# Tuning a minibinder against a Lachnospiraceae nucleotidyltransferase domain

The target is a nucleotidyltransferase domain-containing protein from Lachnospiraceae, possibly just one domain of it: MTAQVSKIVENDFRKRLERVLYLIESYGIRYSEIGVFGSYARNDYVAASDIDLCIITDYRPGLKVSGSLREDAEELNVDIVWITPDSFQNSDSRFMTNIRKDYRRVA

The starting design is an 80-residue minibinder: MTPEDEATFERLDALLAEEPEDEEAHRERLRAELSKLSARALNRYLDILFAAGIDGDGFEDYADVASERKAELKRERRAQ

Modelled complex:
């Protein structure tokens, strides 16, 4: 990937992230924090990568809301994961440990 | 959501309700069922579990297997 193409890709990813954050607010989803993890958070993604985004919350949206958000996020290649604050702080699973390792708060 | 996905969800629900004596065999059964789901169906099932409040110790074992499957699906997508 050339430096010029990389800058175009970087701007696209940032706009997709901003759009999903807006959508989360527009759906009325309450949260403790929102972060990214995975290749985007490590800055080692490629153009085809999705953005791995976790919503850290005790708010459990109904399936109509979570389904609509998921559909919107899919159009933006954003993969949303729901996590409780307790799990984020306390879980010893490999899944949660890997998220915390790369985690970068964005909201 | 296909009828096959719904049947797979029902089997996954049954697996999550088990108290297995052989945890490795149970994980392999869980992995086999999860492998039948598309990325979209897998994400839908995870949304269902979260809405239902399933996020304790049993979910953590499930989350590890599910995250491995999601990683496989992402690698397959990138290889295209």
């Amino acid at each position: 990937m050339t430096a010029q193409v990389s800058k175009i890709v970087e701007n696209d990813f940032r706009k997709r992230l901003e759009r999903v954050l807006y959508l989360i607010e527009s759906y009325g989803i309450r949260y403790s924090e929102i972060g990214v993890f995975g290749s985007y958070a490590r800055n080692d993604y490629v153009a085809a990568s999705d953005i791995d985004l976790c919503i850290i919350t005790d708010y459990r949206p109904g399936l109509k809301v979570s389904g609509s958000l998921r559909e919107d996020a899919e159009e933006l290649n954003v993969d949303i994961v729901w996590i409780t604050p307790d799990s984020f702080q306390n879980s010893d699973s490999r899944f949660m440990t890997n998220i915390r390792k790369d985690y970068r708060r964005v909201a | 959501m296909t009828p096959e996905d719904e049947a797979t969800f029902e089997r996954l629900d049954a697996l999550l309700a088990e108290e297995p004596e052989d945890e490795e065999a149970h994980r392999e059964r869980l992995r086999a069922e999860l492998s039948k789901l598309s990325a979209r169906a897998l994400n839908r099932y995870l949304d269902i579990l979260f809405a239902a409040g399933i996020d304790g110790d049993g979910f953590e074992d499930y989350a590890d297997v599910a995250s491995e499957r999601k990683a496989e699906l992402k690698r397959e997508r990138r290889a295209q």

The site on the target includes an acidic patch (D50, D52, D79), nonpolar side chains (L63, V81, W82, F95, M96), a cluster of serines (S87, S91, S93) and scattered arginines (R60, R70, R94). The binder meets it mainly with helices 3 and 4 and the loop between them.

Every structure and outcome here is a prediction, with no binding measurement behind it. Each candidate makes one swap in the running best, initially the starting design, and is compared with it.

## 1. R77H

Binder R77, on helix 4, forms a salt bridge with target D50. With histidine there, the candidate ranks far worse. It has no reliable predicted placement on the target. Histidine is shorter and mostly neutral, so it probably cannot sustain the charge pair.

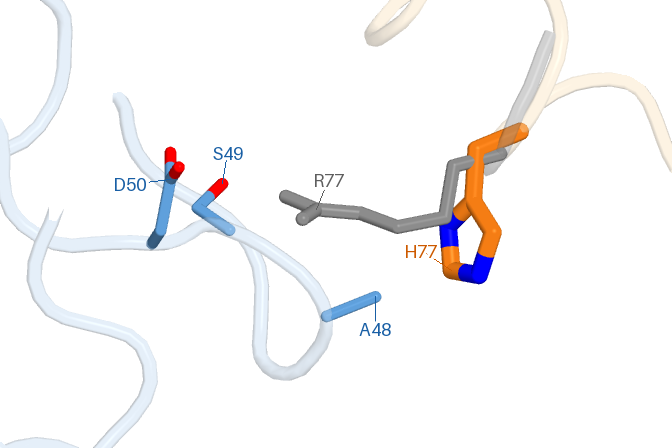
R77H overlaid on the earlier pose near target A48, S49 and D50, with the old side chain gray, the new one orange and target residues blue. Throughout, dashed lines are the polar contacts of just the one model drawn; only those that persist from model to model count as bonds in the text.

## 2. K74N

One turn back along helix 4, binder K74 pairs with target D52 and D79. Swapping it for asparagine ranks far worse, and the binding arrangement becomes uncertain. A short, neutral amide likely lacks the reach and charge to serve these aspartates.

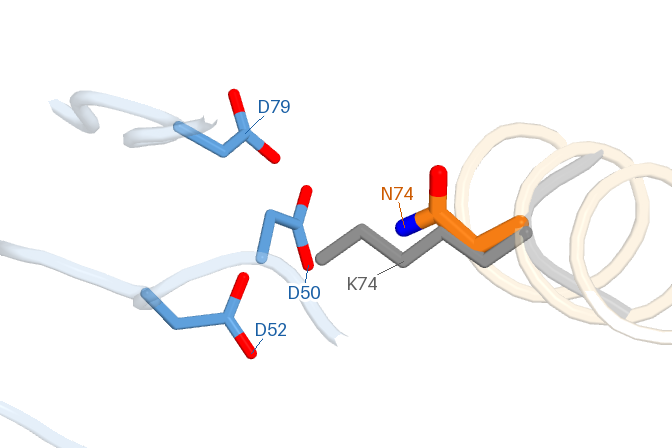
K74N overlaid on the earlier pose, with target D50, D52 and D79.

## 3. E68Q

Binder E68, also on helix 4, makes a salt bridge to target R94. The glutamine candidate ranks better and becomes the running best.

Q68 has no lasting target contact, and binder D64 loses its hold on R94. Meanwhile, binder D47 meets target S66, binder D55 meets target T84, and binder E60 gains a hydrogen bond to target S87. Releasing the bridge may let the binder settle differently, though the contacts do not establish the cause.

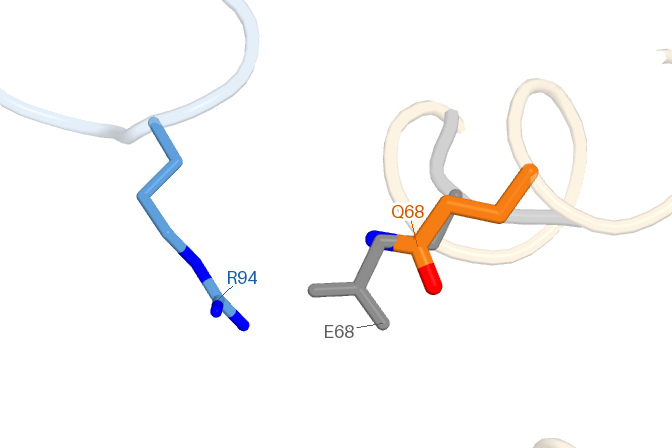
E68Q beside target R94.

## 4. E60Q

On helix 4, binder E60 hydrogen-bonds to target S87, S91 and S93 and lies against F95 and M96. Glutamine takes its place, and the design ranks far worse. Only a contact with S93 survives. The side chains are similar in size, which suggests that the serine hydroxyls favor a charged hydrogen-bond acceptor.

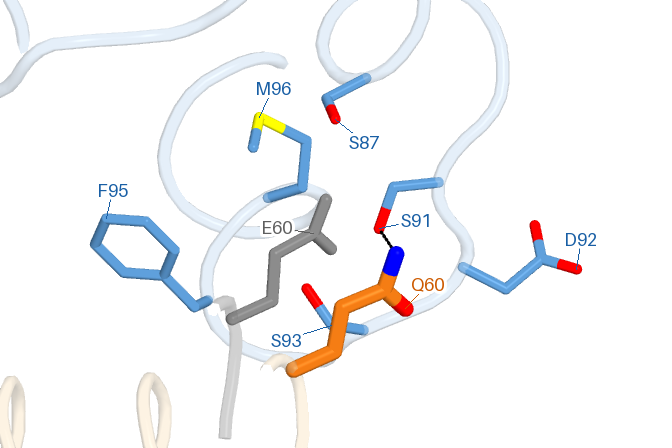
E60Q with target S87, S91, D92, S93, F95 and M96.

## 5. F59H

Binder F59, on helix 4, only grazes target W82. Changing it to histidine ranks worse. H59 makes no persistent target contact, and neighboring E60 loses its bonds to target S87 and S93, despite gains elsewhere. The nonpolar ring may help position this end of the helix.

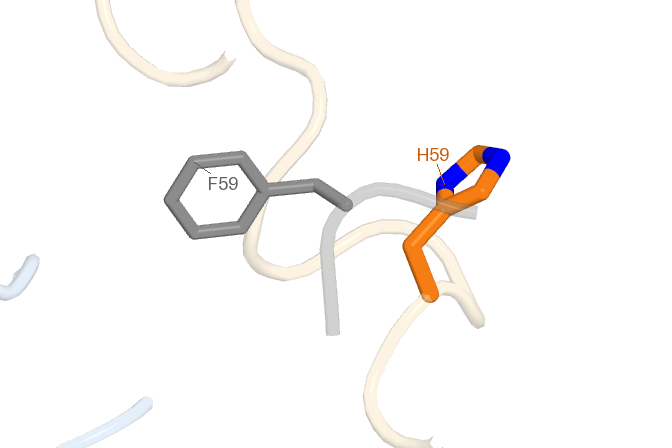
F59H with the old binder overlaid on the new pose and no target residue near enough to draw.

## 6. L46S

Binder L46 sits on helix 3 without consistently touching the target. The serine version ranks far worse. S46 brushes target R70, but binder D55 loses its bridge to target R60, and binder E60 its bonds to target S87 and S91. Leucine's bulk plausibly supports the packing that holds those residues in place.

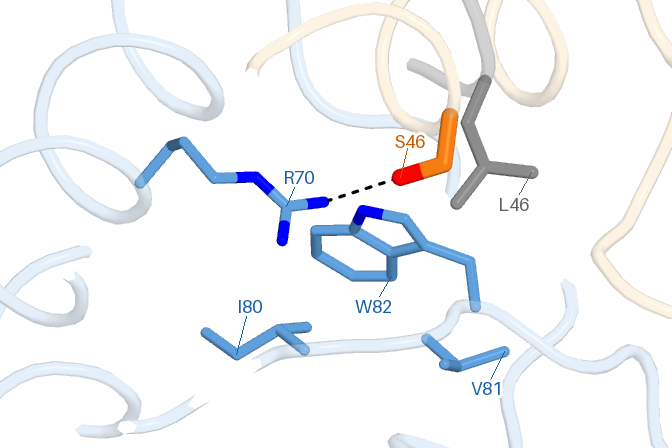
L46S near target R70, I80, V81 and W82.

## 7. E60H

This swap puts histidine in place of binder E60, the partner of the target's serine cluster. The candidate ranks far worse.

H60 still bonds to target S91 and S93 and touches F95 and M96, but the S87 bond disappears, as does a bridge that binder K74 now makes to target D50 in the running best. As with glutamine, the missing carboxylate is the likely problem.

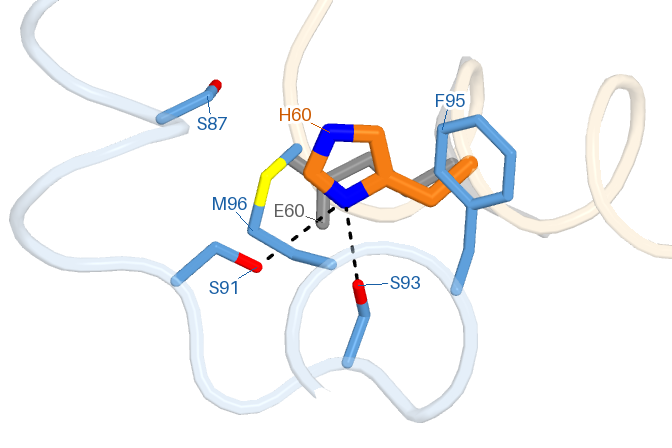
E60H with target S87, S91, S93, F95 and M96.

## 8. I54P

Binder I54 lies in the loop between helices 3 and 4, in slight contact with target R60. Proline here ranks far worse, leaving no dependable pose. Its ring restricts the backbone and removes an amide hydrogen, which could distort the loop.

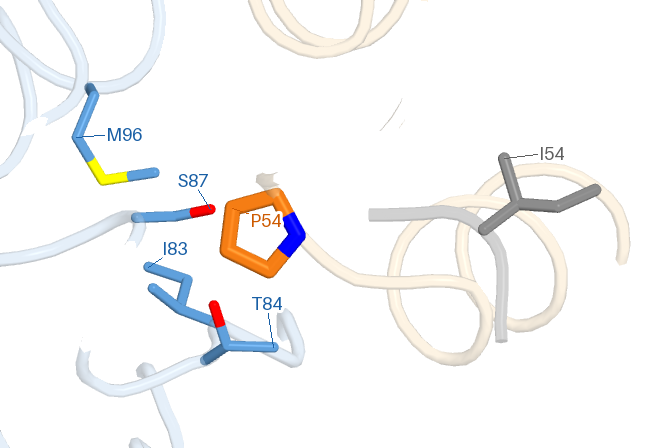
I54P overlaid on the earlier pose near target I83, T84, S87 and M96.

## 9. R27K

Binder R27, on helix 2, sits close to target R94, another positive charge. Lysine keeps that charge, yet ranks far worse. K27 does not stay in contact with the target, and binder E60 loses its bonds to target S87 and S93. Arginine's flat guanidinium group may offer something lysine cannot, since such groups can stack despite their like charges.

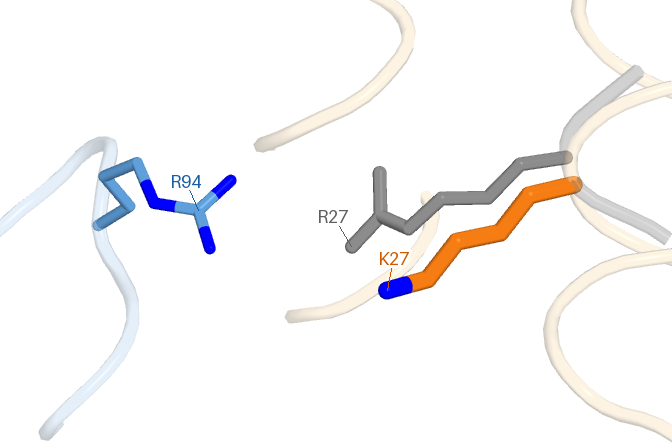
R27K beside target R94.

## 10. D55N

In the binder's loop, D55 forms a salt bridge with target R60 and rests against T84. The swap to asparagine ranks far worse. N55 only skims both residues. Because the shape hardly changes, the lost negative charge is the likeliest explanation.

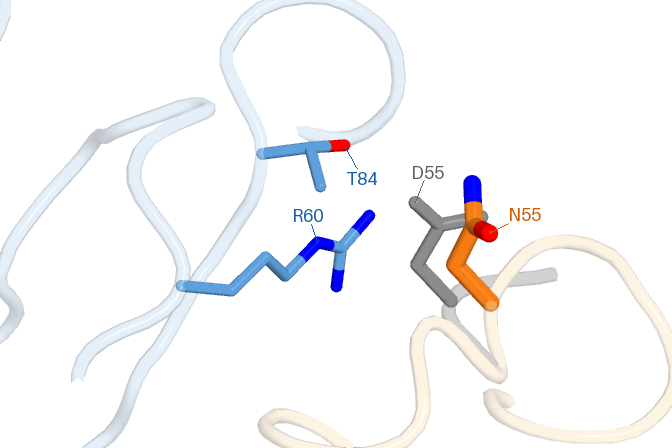
D55N with target R60 and T84.

## 11. L46V

Binder L46, which has no regular partner on the target, now becomes valine. This ranks far worse, and the complex cannot be modelled with confidence. Nonpolar character alone seems insufficient: valine, like serine, is smaller than leucine and less suited to a helix.

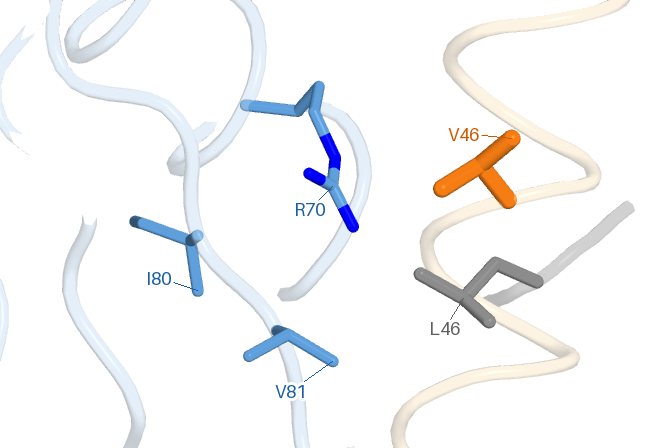
L46V overlaid on the earlier pose near target R70, I80 and V81.

## 12. A63L

Binder A63, on helix 4, touches target F95. With leucine in its place, the candidate ranks better and takes over as the running best, keeping E68Q.

The new side chain reaches target V81 as well as F95, probably filling nonpolar space that alanine leaves open. Elsewhere, binder I54 gains a backbone hydrogen bond to target R60, and binder D47 settles against target R70.

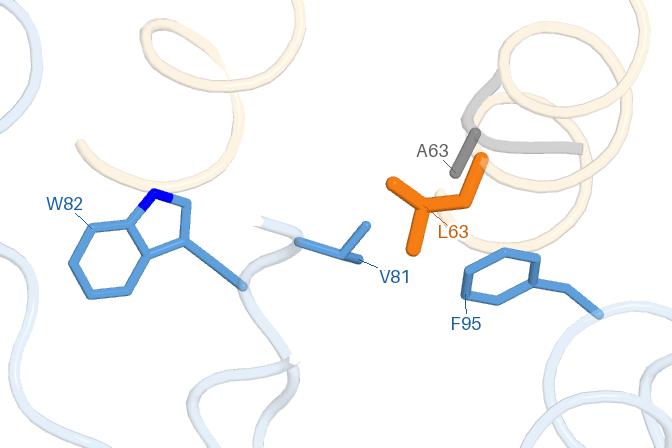
A63L with target V81, W82 and F95.

## 13. R27Q

In the running best, binder R27 lies directly against target R94. Replacing it with neutral glutamine ranks worse. Q27 falls out of regular contact, and the new bond from binder I54 to target R60 goes too. Together with the lysine result, this suggests that arginine's particular shape outweighs any repulsion.

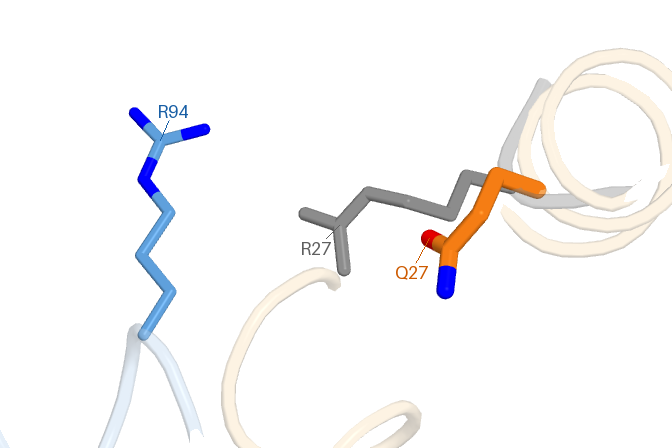
R27Q beside target R94.

## 14. K74R

Binder K74 currently touches and pairs with target D50. The arginine candidate ranks better, so K74R joins E68Q and A63L in the running best.

R74 forms salt bridges with target D50, D52 and D79, and binder N43 regains a hydrogen bond to D79. The broad guanidinium group can apparently span the acidic patch more fully than lysine's amine.

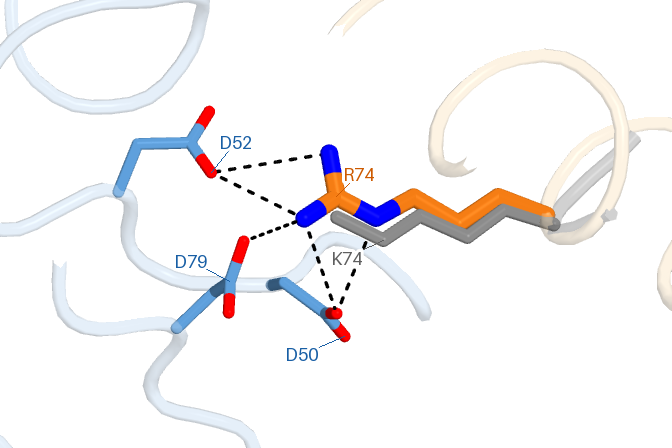
K74R with target D50, D52 and D79.

## 15. F50W

Binder F50, on helix 3, nestles among target T57, R60, P61, W82 and T84, with a backbone hydrogen bond to R60. Tryptophan ranks about the same, and the running best keeps phenylalanine.

W50 trades contact with target P61 for I83 and adds a hydrogen bond to the backbone of Y59. The pocket seems to accept either ring without rewarding the larger one.

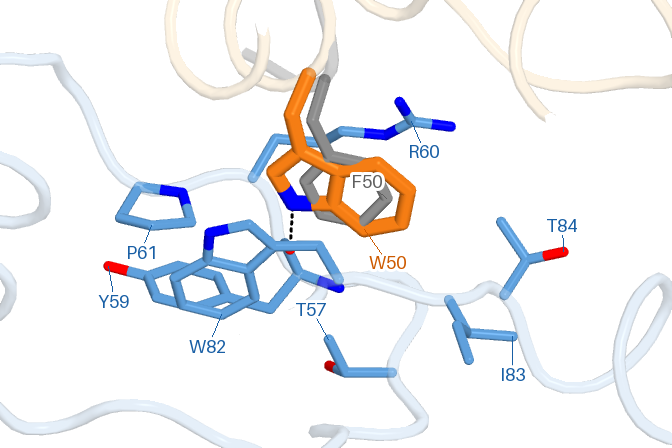
F50W with target T57, Y59, R60, P61, W82, I83 and T84.

## 16. A51K

Next along helix 3, binder A51 rests against target L63. Lysine at this position ranks far worse. K51 finds no stable partner and the binder shifts, separating its E24 and R27 from target R94 and its N43 from target D79. A long, charged side chain probably does not fit this close, nonpolar contact.

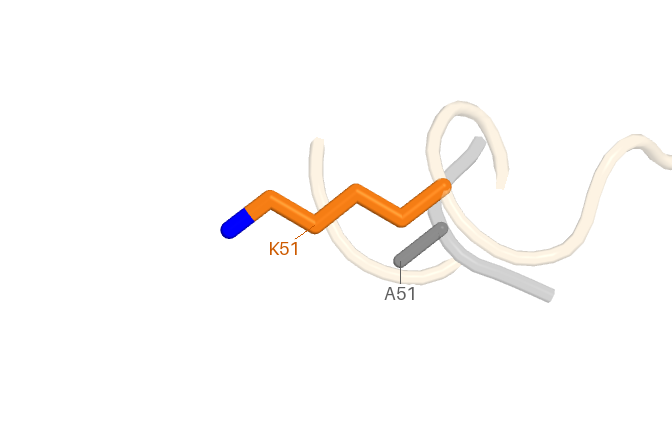
A51K with the old binder overlaid on the new pose and no target residue near enough to draw.

## 17. R74S

Binder R74, which bridges target D50, D52 and D79, is swapped for serine. The result ranks far worse, with no trustworthy placement on the target. As asparagine also suggests, a short, neutral side chain seems unable to anchor the binder at this patch.

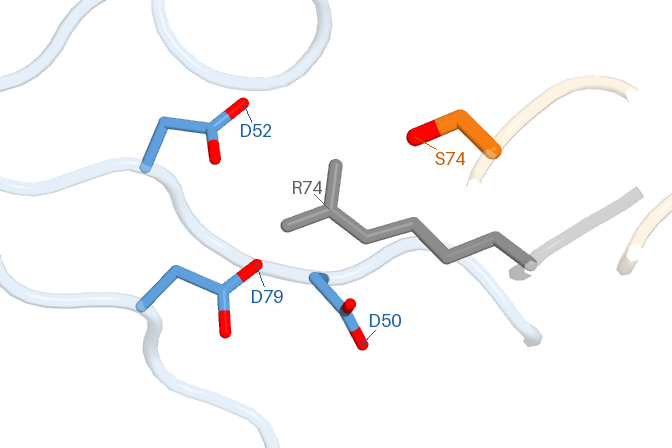
R74S overlaid on the earlier pose, with target D50, D52 and D79.

## The final design

The best design overall is candidate 14, which carries E68Q, A63L and K74R and ranks far better than the start, with a confidently predicted interface.

Its sequence is: MTPEDEATFERLDALLAEEPEDEEAHRERLRAELSKLSARALNRYLDILFAAGIDGDGFEDYLDVASQRKAELRRERRAQ

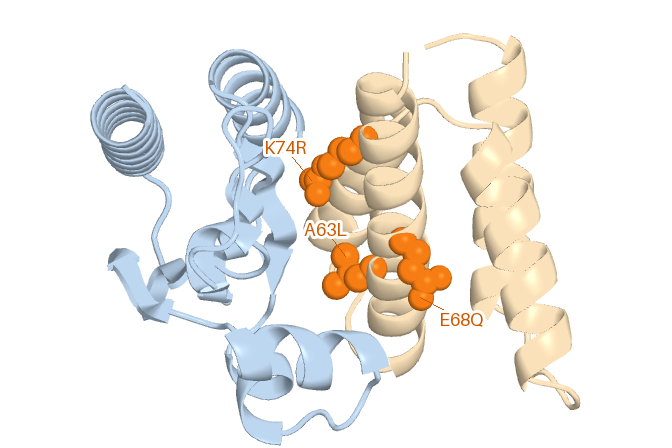
The final complex, with the target pale blue, the binder pale orange and the side chains that differ from the start as orange spheres.

## What this target wants

The predictions favor long, positive side chains facing the target's acidic patch, above all arginine at binder position 74. Binder R77 matters in the starting design, although it is not among the final contacts. Carboxylates are favored at binder 55, opposite target R60, and at binder 60, among the target's serines.

For packing, the predictions favor leucine at binder 63 against target V81 and F95, phenylalanine or tryptophan at binder 50 near target W82, and a small residue at binder 51 against target L63. Binder R40, N43, D47 and K70 add polar contacts, but no swap tests them.

Near target R94, charge alone is a poor guide: arginine is preferred at binder 27, and glutamine over glutamate at binder 68. Finally, the predictions argue against neutralizing the charges at binder 55, 60 or 74, putting lysine at 51 or proline at 54, shrinking L46, or making F59 polar. Even residues with little target contact may hold the interface in shape.